Interviewer: An arginine on a strand of the target, DNA topoisomerase 3 from Bacteroidota, pairs with two acidic side chains of an 89-residue minibinder.

The target sequence, possibly a single domain, is: MKTVIIAEKPSVAREIASVVGATNKEDGFLHGNNYMVTWALGHLIQLAMPEEYGFAGFIRENLPIIPEVFKLIPRQVRDGKEYKPDGGALRQLKIIKHVFDSCDRIIVATDAGREGELIFRYIYP

The starting binder is: GIERLIERILRRLGDDSIYALFDLDDEDRRRLRRQRRRFERNLERAYSADAPSEEARDRRLERLLQRFLENVIIILAPAQGLKVYIVDQ

The two are predicted to dock like this:
């Protein structure tokens, strides 16, 4: 059985990996002993803006904005007058999806539990 | 092999530095020691039992180790304020 553990940050992931014997280093995760250990890099996931739900911003007839399903998107960064996905966040999310898809069991060990849950739901909505 | 890996992990968990690193209180330390004793008894039973082959015994040892380590993580992570939940796929 292959188990992936996702930790709050790289330092926590390294300590967990040491305990479970996941000593082989790869880009964005550690592995060994049927474990893979990966990590968040701060907040990788955020809520979509109103425009993602088809609303024209915050006009009176759109309020309150209550979508049937809240949409999660990768962390955005400002690029001039607009936003684009954070390249580092995208790269780590791709790695996390790869290791999640390769395992039989996922253990989420993140601070307050929110970030790990958001990542999991983003990958498996 | 698997025996050397088990020995290394048990040595790491017997190191006082692991207690400090994860900020374990006395209750968590007792829980961890209890899990370790249970694991050691299960190892003794596996070594004492007849196995169809060395590979079959090694697979049993790997399953025991994996279960033990899962229980260890459930103790260690919450002590640092981390939430732990497990999803089977």
């Amino acid at each position: 059985m292959k188990t992936v553990i996702i930790a709050e940050k790289p330092s926590v992931a390294r300590e967990i990996a040491s305990v479970v014997g996941a000593t082989n280093k790869e880009d964005g995760f550690l592995h060994g002993n049927n474990y893979m250990v990966t990590w968040a890099l701060g907040h990788l996931i955020q809520l979509a803006m109103p425009e993602e739900y088809g609303f024209a911003g915050f006009i009176r007839e759109n309020l309150p904005i209550i979508p049937e399903v809240f949409k999660l998107i990768p962390r955005q960064v400002r690029d001039g007058k607009e936003y684009k996905p954070d390249g580092g966040a995208l790269r780590q999310l791709k790695i996390i999806k790869h290791v999640f898809d390769s395992c039989d069991r996922i253990i989420v060990a993140t601070d307050a539990g929110r970030e790990g849950e958001l990542i999991f739901r983003y990958i498996y909505p | 092999g698997i025996e050397r890996l088990i020995e290394r992990i048990l040595r790491r968990l017997g190191d006082d530095s692991i207690y400090a690193l994860f900020d374990l209180d006395d209750e968590d330390r007792r829980r961890l020691r209890r899990q370790r004793r249970r694991f050691e008894r299960n190892l003794e039973r596996a070594y004492s039992a007849d196995a169809p082959s060395e590979e079959a015994r090694d697979r049993r040892l790997e399953r025991l180790l994996q279960r033990f380590l899962e229980n260890v993580i459930i103790i260690l992570a919450p002590a640092q304020g981390l939430k732990v939940y497990i999803v089977d796929q």

How do they fit together?

Designer: That is target Arg105, which meets binder Glu70 and Asp88. The binder's fourth helix covers target Val19, Val20 and Tyr35, while its only strand pairs with the target's backbone at Ile106 and Val108. All structures and binding changes here are predictions, not measurements.

Interviewer: The first round makes L13Q, L69M and I73F in the binder. Leu13 grazes target Val19, Leu69 rests on target Val20 and Tyr35, and Ile73 shares that Val20. Is the variant a stronger or weaker binder than the start?

Designer: Far weaker in the prediction, with no reliable pose, so the start stands. The two helix 4 replacements may fit poorly around target Val20.

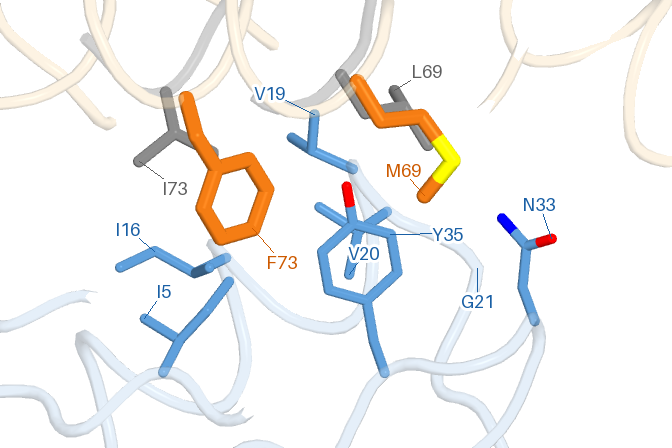
I73F and L69M overlaid on the earlier pose near target Val20 and Tyr35, with old side chains gray, new ones orange and target residues blue. Each close-up shows one of several predicted models, with close polar atoms joined by dashes; a bond that most other predictions lack is treated as absent in the text.

Interviewer: Next come L5E, E62L and L69I. Leu5 lies against target Asn33, Glu62 brushes target Asn34, and Leu69 covers target Val20 and Tyr35. Which describes this variant better, stronger or weaker?

Designer: A much weaker predicted binder, with no clear placement. Isoleucine branches close to the backbone and may not reproduce leucine's fit, though any of the three could be responsible.

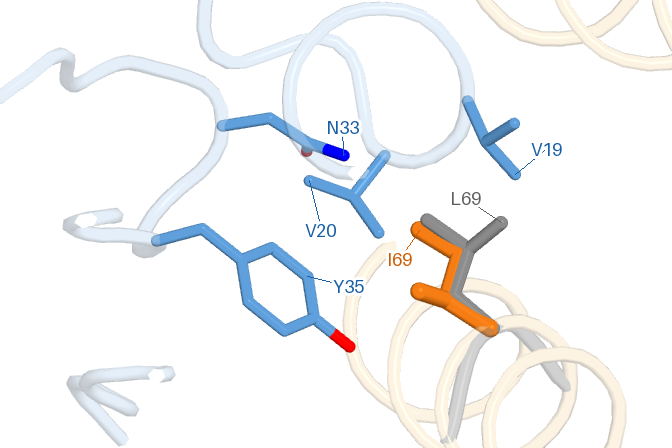
L69I overlaid on the earlier pose beside target Val20 and Tyr35.

Interviewer: What's the verdict on E62Q, Y85K and V87I? Glu62 skims target Asn34. On the binder's strand, Tyr85 lies against target Val108, and Val87 against target Phe120.

Designer: Favorable: stronger predicted binding, and all three carry forward. Gln62 hydrogen-bonds to target Asn33, Lys85 forms a salt bridge with target Glu117, and Ile87 stays on target Phe120. The backbone pairing survives, so the added polar contacts plausibly explain the gain.

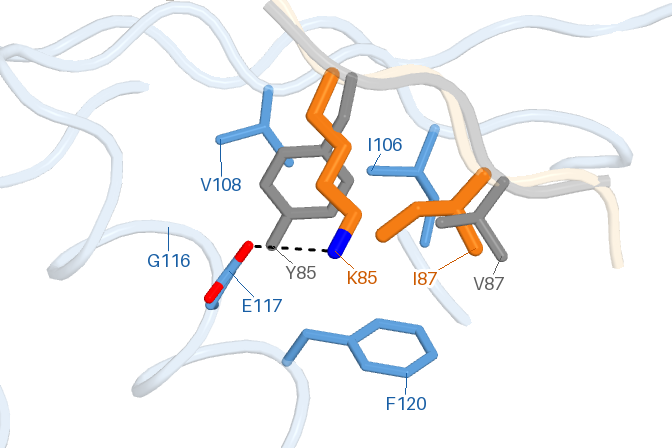
Y85K and V87I with target Val108, Glu117 and Phe120.

Interviewer: What happens to affinity with I9V, Y19L and E54A? Ile9, in helix 1, grazes target Val19, Val20 and Asn33. The other two have no lasting contact.

Designer: Predicted affinity falls sharply, and no dependable pose emerges. Such sparse contacts don't explain the loss.

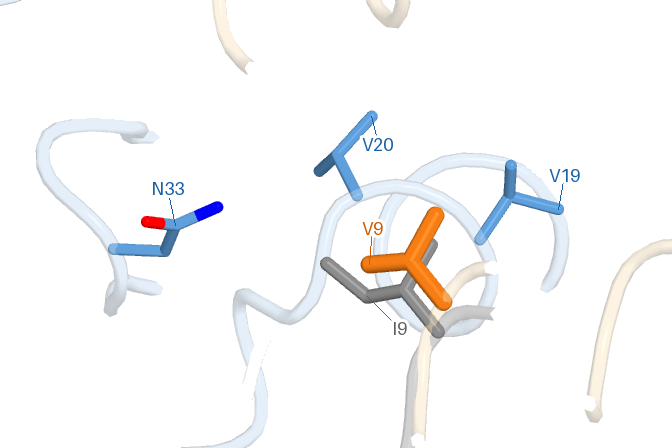
I9V near target Val19, Val20 and Asn33.

Interviewer: Arg12 bonds with target Glu15 and Ser18, Leu65 brushes target Asn33, and Glu70 pairs with target Arg105. If R12L, L65K and E70D were the only differences from the best design so far, would binding remain the same?

Designer: No, it is predicted to decrease greatly, leaving the pose uncertain. Leucine cannot form arginine's salt bridge, and the shorter aspartate may struggle to reach target Arg105.

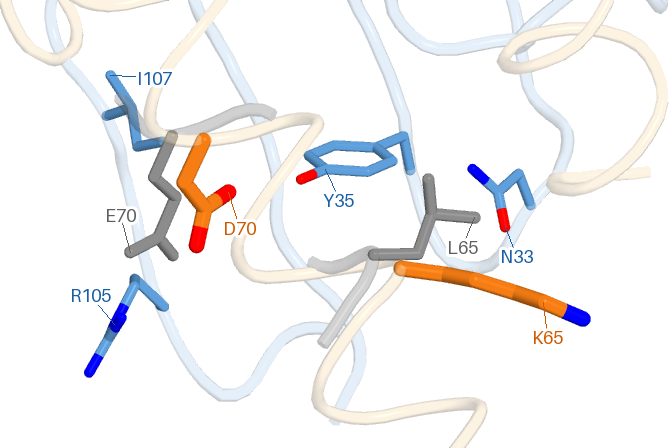
E70D and L65K overlaid on the earlier pose near target Asn33 and Arg105.

Interviewer: Now L5T, F22Y and I87V. Leu5 contacts target Asn33, Phe22 in helix 2 meets target Glu15, and Ile87 meets target Phe120. Stronger or weaker?

Designer: Much weaker as modelled, with no settled complex. Valine already served at position 87 in the start, so the contacts offer no clear cause.

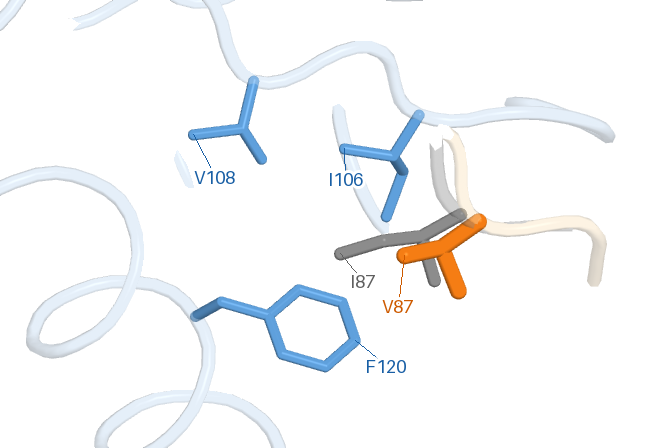
I87V beside target Ile106, Val108 and Phe120.

Interviewer: Leu21 and Phe22 lean on target Glu15, and Leu69 on target Val20 and Tyr35. With L21P, F22Q and L69F, is this better called a stronger binder or a weaker one?

Designer: A far weaker one, by prediction, lacking a credible pose. Proline may disrupt helix 2, since it cannot donate a backbone hydrogen bond, and phenylalanine may crowd target Tyr35.

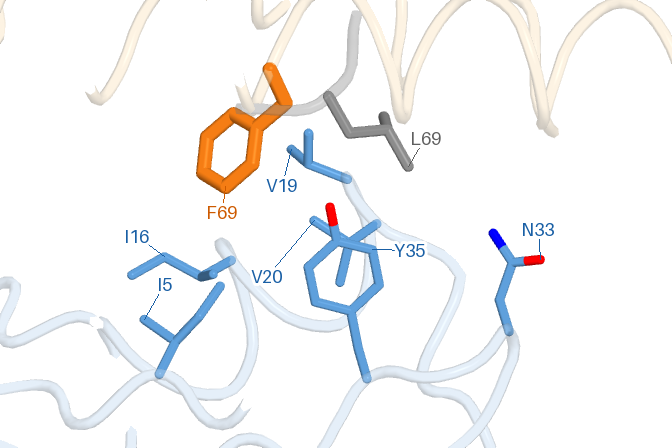
L69F among target Val19, Val20 and Tyr35.

Interviewer: What's the verdict on L21Y, I73F and L82T? Leu21 touches target Glu15, and Ile73 target Val20. Leu82, in the loop before the strand, nestles against target Glu8, Ala109, Thr110 and Asp111.

Designer: Unfavorable: much weaker computed binding and no trustworthy placement. A ring may be too bulky at 73, and threonine offers less nonpolar surface at 82.

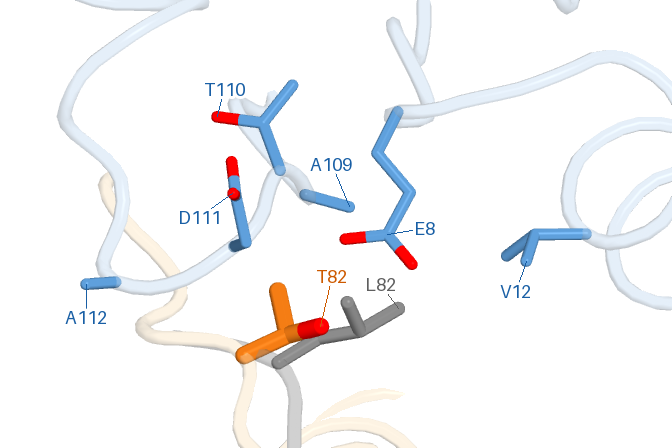
L82T with target Glu8, Ala109, Thr110 and Asp111.

Interviewer: This round brings L76F, L82M and I86E. Leu76 sits on target Val19, Leu82 on that same patch around target Thr110, and Ile86 on target Arg105 and Ile107. What happens to affinity?

Designer: It drops steeply in the prediction, with the pose unresolved. Glutamate near an arginine sounds attractive, but it may sacrifice isoleucine's packing and preference for strands.

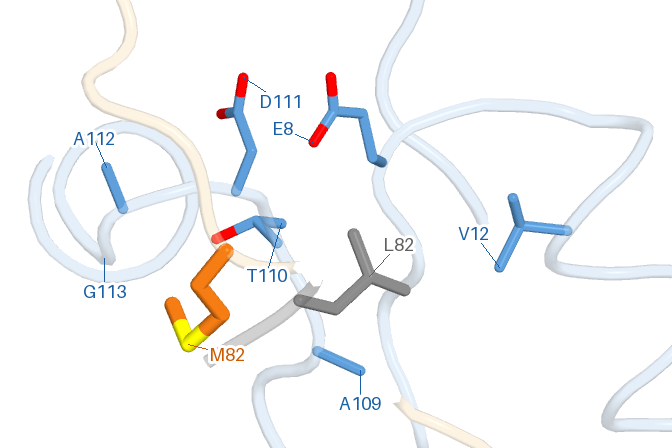
L82M overlaid on the earlier pose near target Ala109, Thr110 and Asp111.

Interviewer: Would binding stay the same with I9L, L82Y and D88E? Ile9 skims target Val19, Val20 and Asn33, Leu82 holds its loop patch, and Asp88 pairs with target Arg105.

Designer: No, a large decrease is expected, and no firm pose appears. Every replacement of Leu82 has come with a loss, which hints at a shape preference, although none comes alone.

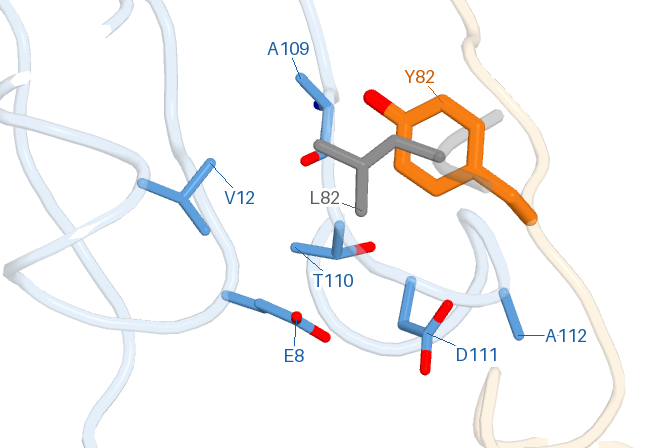
L82Y beside target Glu8, Ala109 and Thr110.

Interviewer: Q66H, L76W and A77L all lie in helix 4. Gln66 touches target Met1 and hydrogen-bonds to target Thr3, Leu76 meets target Val19, and Ala77 has no steady partner. Stronger or weaker than the best design so far, still round three's?

Designer: Stronger, the prediction says, and all three are kept. His66 retains glutamine's contacts and adds packing and a backbone hydrogen bond with target Tyr35. Trp76 spreads across target Glu15, Ile16 and Val19, and Leu77 reaches target Ile16. Glu70 and Gln89 also gain packing on target Arg105 and Tyr124, respectively. The broader coverage probably outweighs the contacts with target Glu15 that Arg12, Leu21 and Phe22 lose.

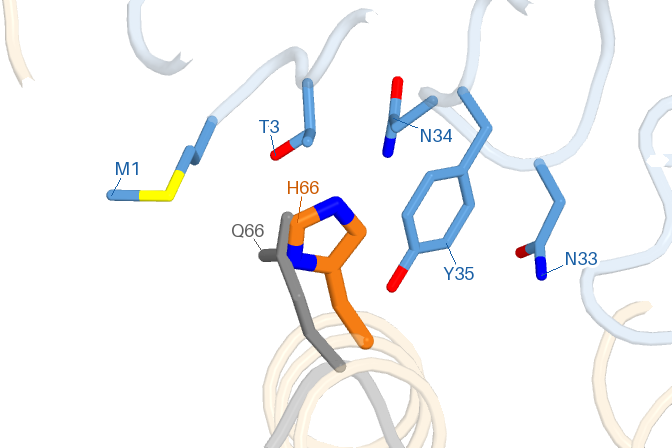
Q66H with target Met1, Thr3 and Tyr35.

Interviewer: Then I9V, I18V and W76L. Ile9 brushes target Val19 and Asn33, Ile18 has no regular contact, and Trp76 spans target Glu15, Ile16 and Val19. Which fits, a stronger binder or a weaker one?

Designer: A much weaker one as computed, with no convincing pose. Leucine probably cannot cover the target helix as tryptophan's broad rings do.

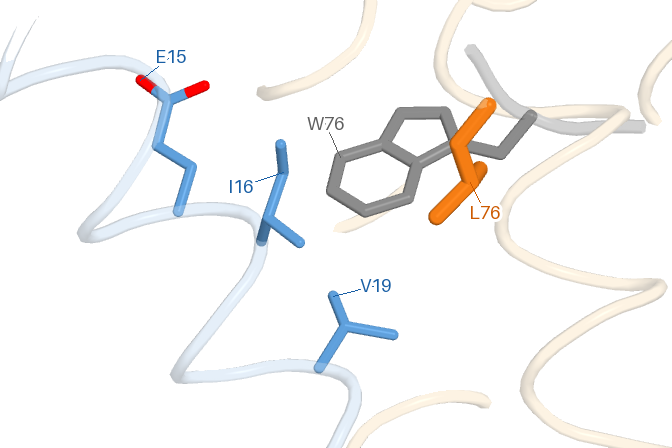
W76L against target Glu15, Ile16 and Val19.

Interviewer: What's the verdict on I73D, L77Q and I86L? The old residues rest on target Val20, Ile16 and Arg105, respectively.

Designer: Strongly unfavorable for predicted binding, and the placement is unclear. Burying a charge and an amide against nonpolar side chains probably costs their bonds to water with little in return.

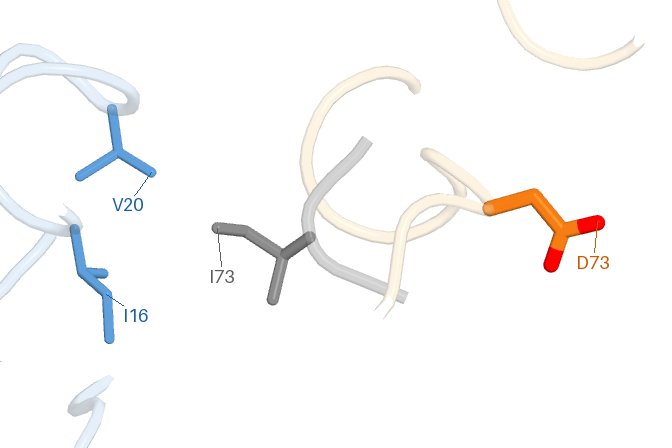
I73D overlaid on the earlier pose near target Ile16 and Val20.

Interviewer: Leu69 covers target Val20 and Tyr35, Val84 in the loop grazes target Ile107 and Val108, and Ile87 meets target Phe120. What do L69F, V84P and I87A do to affinity?

Designer: Modelled affinity plunges, and no reliable complex forms. Proline may distort the approach to the strand, while alanine would leave target Phe120 less covered.

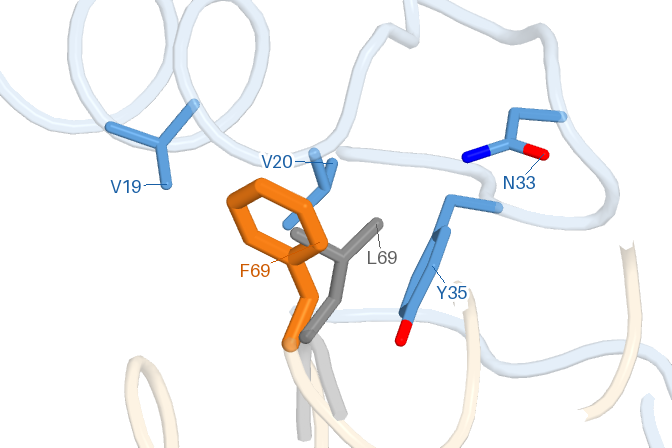
L69F overlaid on the earlier pose beside target Val20 and Tyr35.

Interviewer: Would binding be unchanged by I73Y, W76N and I86Y? Ile73 lies on target Val20, Trp76 on target Glu15, Ile16 and Val19, and Ile86 on target Arg105.

Designer: No, it is predicted to fall a long way, without a defined pose. Tyrosine may overfill position 73, while asparagine gives up a wide nonpolar face at 76.

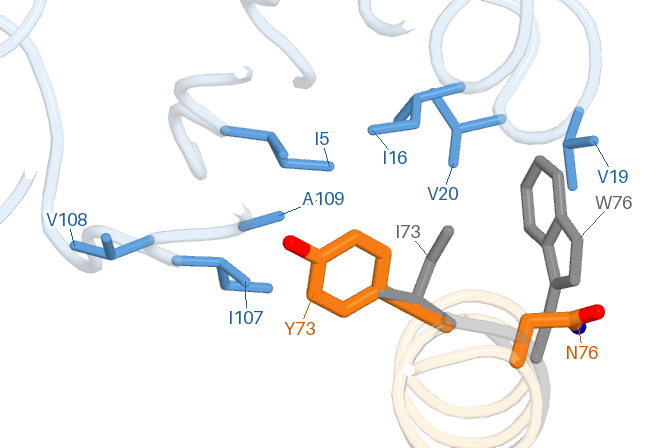
I73Y and W76N overlaid on the earlier pose near target Ile16, Val19 and Val20.

Interviewer: Next are L5S, Y19L and S48G. Leu5 rests on target Asn33, while Tyr19 and Ser48, in helices 2 and 3, make no consistent contact. Stronger or weaker?

Designer: Stronger in the prediction, making this the best design so far. Ser5 only grazes target Asn33, and the other two still lack partners, so the contacts don't account for the gain.

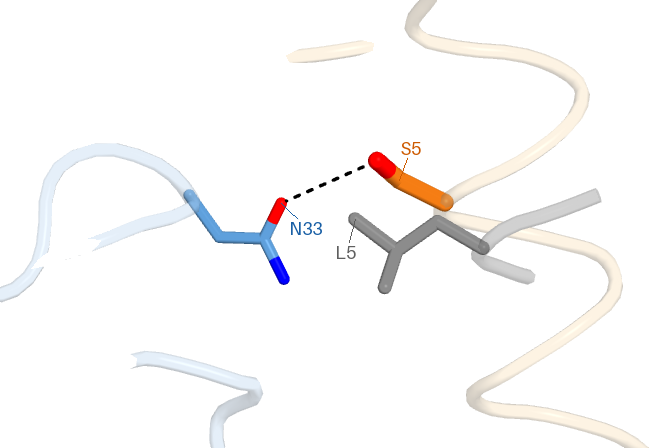
L5S beside target Asn33.

Interviewer: Now L69Q, K83Y and I86Y. Leu69 contacts target Val20 and Tyr35, Lys83 touches target Ala112 and shares a backbone hydrogen bond with target Thr110, and Ile86 meets target Arg105. Is stronger or weaker the better description?

Designer: Weaker, by a wide predicted margin, with no secure pose. Polar glutamine probably suits the patch at target Val20 poorly, though either tyrosine could contribute.

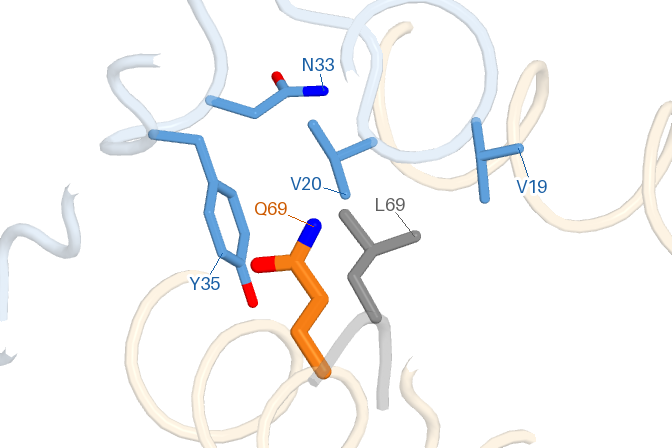
L69Q overlaid on the earlier pose near target Val20 and Tyr35.

Interviewer: What's the verdict on I9V, L21A and R67D? Ile9 lightly touches target Val19, Val20, Gly21 and Asn33. Neither Leu21 nor Arg67 has a steady contact at this point.

Designer: Favorable: computed binding strengthens, and all three stay. Val9 brushes only target Asn33, Arg12 settles against target Ser18, and Lys83 loses its backbone bond to target Thr110. These shifts give no clear reason. I9V also appears in two losing rounds, so its companions and background seem to matter.

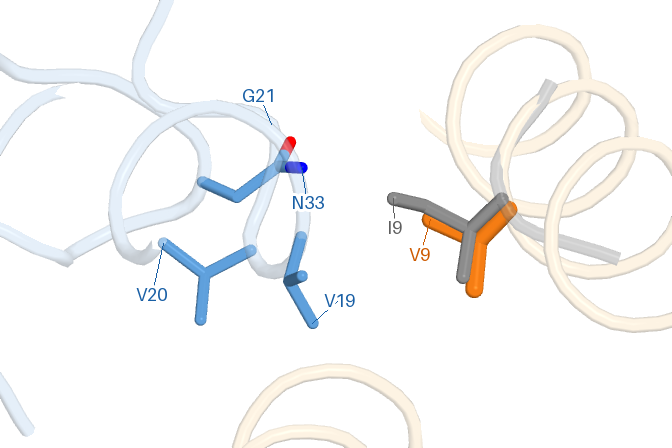
I9V near target Val19, Val20, Gly21 and Asn33.

Interviewer: His66 engages target Met1, Thr3, Asn34 and Tyr35, Trp76 spans target Glu15, Ile16 and Val19, and Lys85 pairs with target Glu117. With only H66Q, W76L and K85Y, would binding remain the same?

Designer: No, it would decrease greatly, by prediction. Gln66 only bonds to the backbone of target Met1, and Leu76 reaches only target Val19. Tyr85 keeps the strand pairing and touches target Val108 and Gly113, but the salt bridge is gone. New contacts from Ala21 and Phe22 to target Glu15, and from Leu77 to target Ala109, apparently cannot compensate.

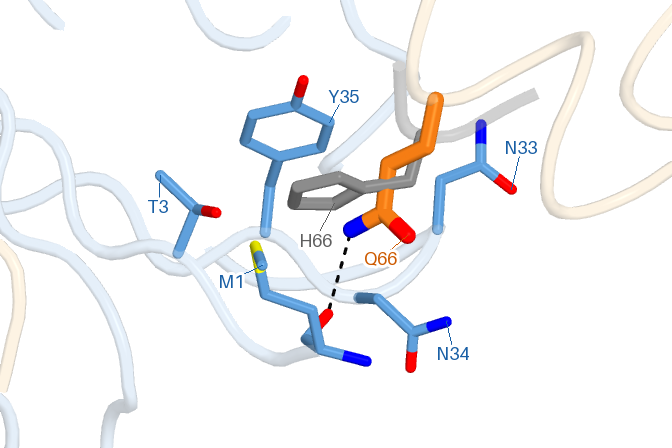
H66Q with target Met1, Thr3, Asn34 and Tyr35.

Interviewer: Which design is best overall?

Designer: Round eighteen's, which also carries the replacements from rounds three, eleven and sixteen. It is predicted to bind far better than the start, with a confidently modelled interface.

Its sequence is: GIERSIERVLRRLGDDSILAAFDLDDEDRRRLRRQRRRFERNLERAYGADAPSEEARDRRLQRLLHDFLENVIIIWLPAQGLKVKIIDQ

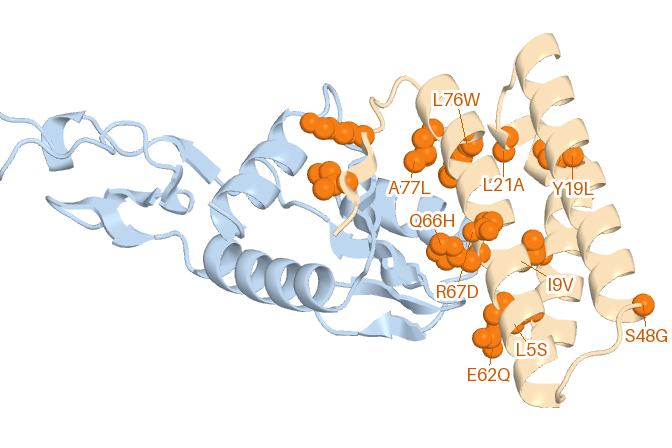
The whole final complex, with the target pale blue, the binder pale orange and side chains that differ from the start as orange spheres.

Interviewer: What does this target want from a binder?

Designer: The predictions favor a helix with a closely fitted nonpolar face: Leu69 and Ile73 on target Val20, with Trp76 and Leu77 over target Ile16. Polar contacts flank it, from His66 to target Thr3 and Tyr35 and from Arg12 to target Ser18. They also favor a paired strand, with a positive charge at 85 for target Glu117 and branched nonpolar side chains at 86 and 87 for target Arg105 and Phe120. Acids at 70 and 88 balance that arginine's charge.

They argue against rings or polar groups at 69 and 73, a smaller residue at 76, replacing Leu82, and prolines near the interface. Because the replacements always come in threes, each preference for a single position remains an inference.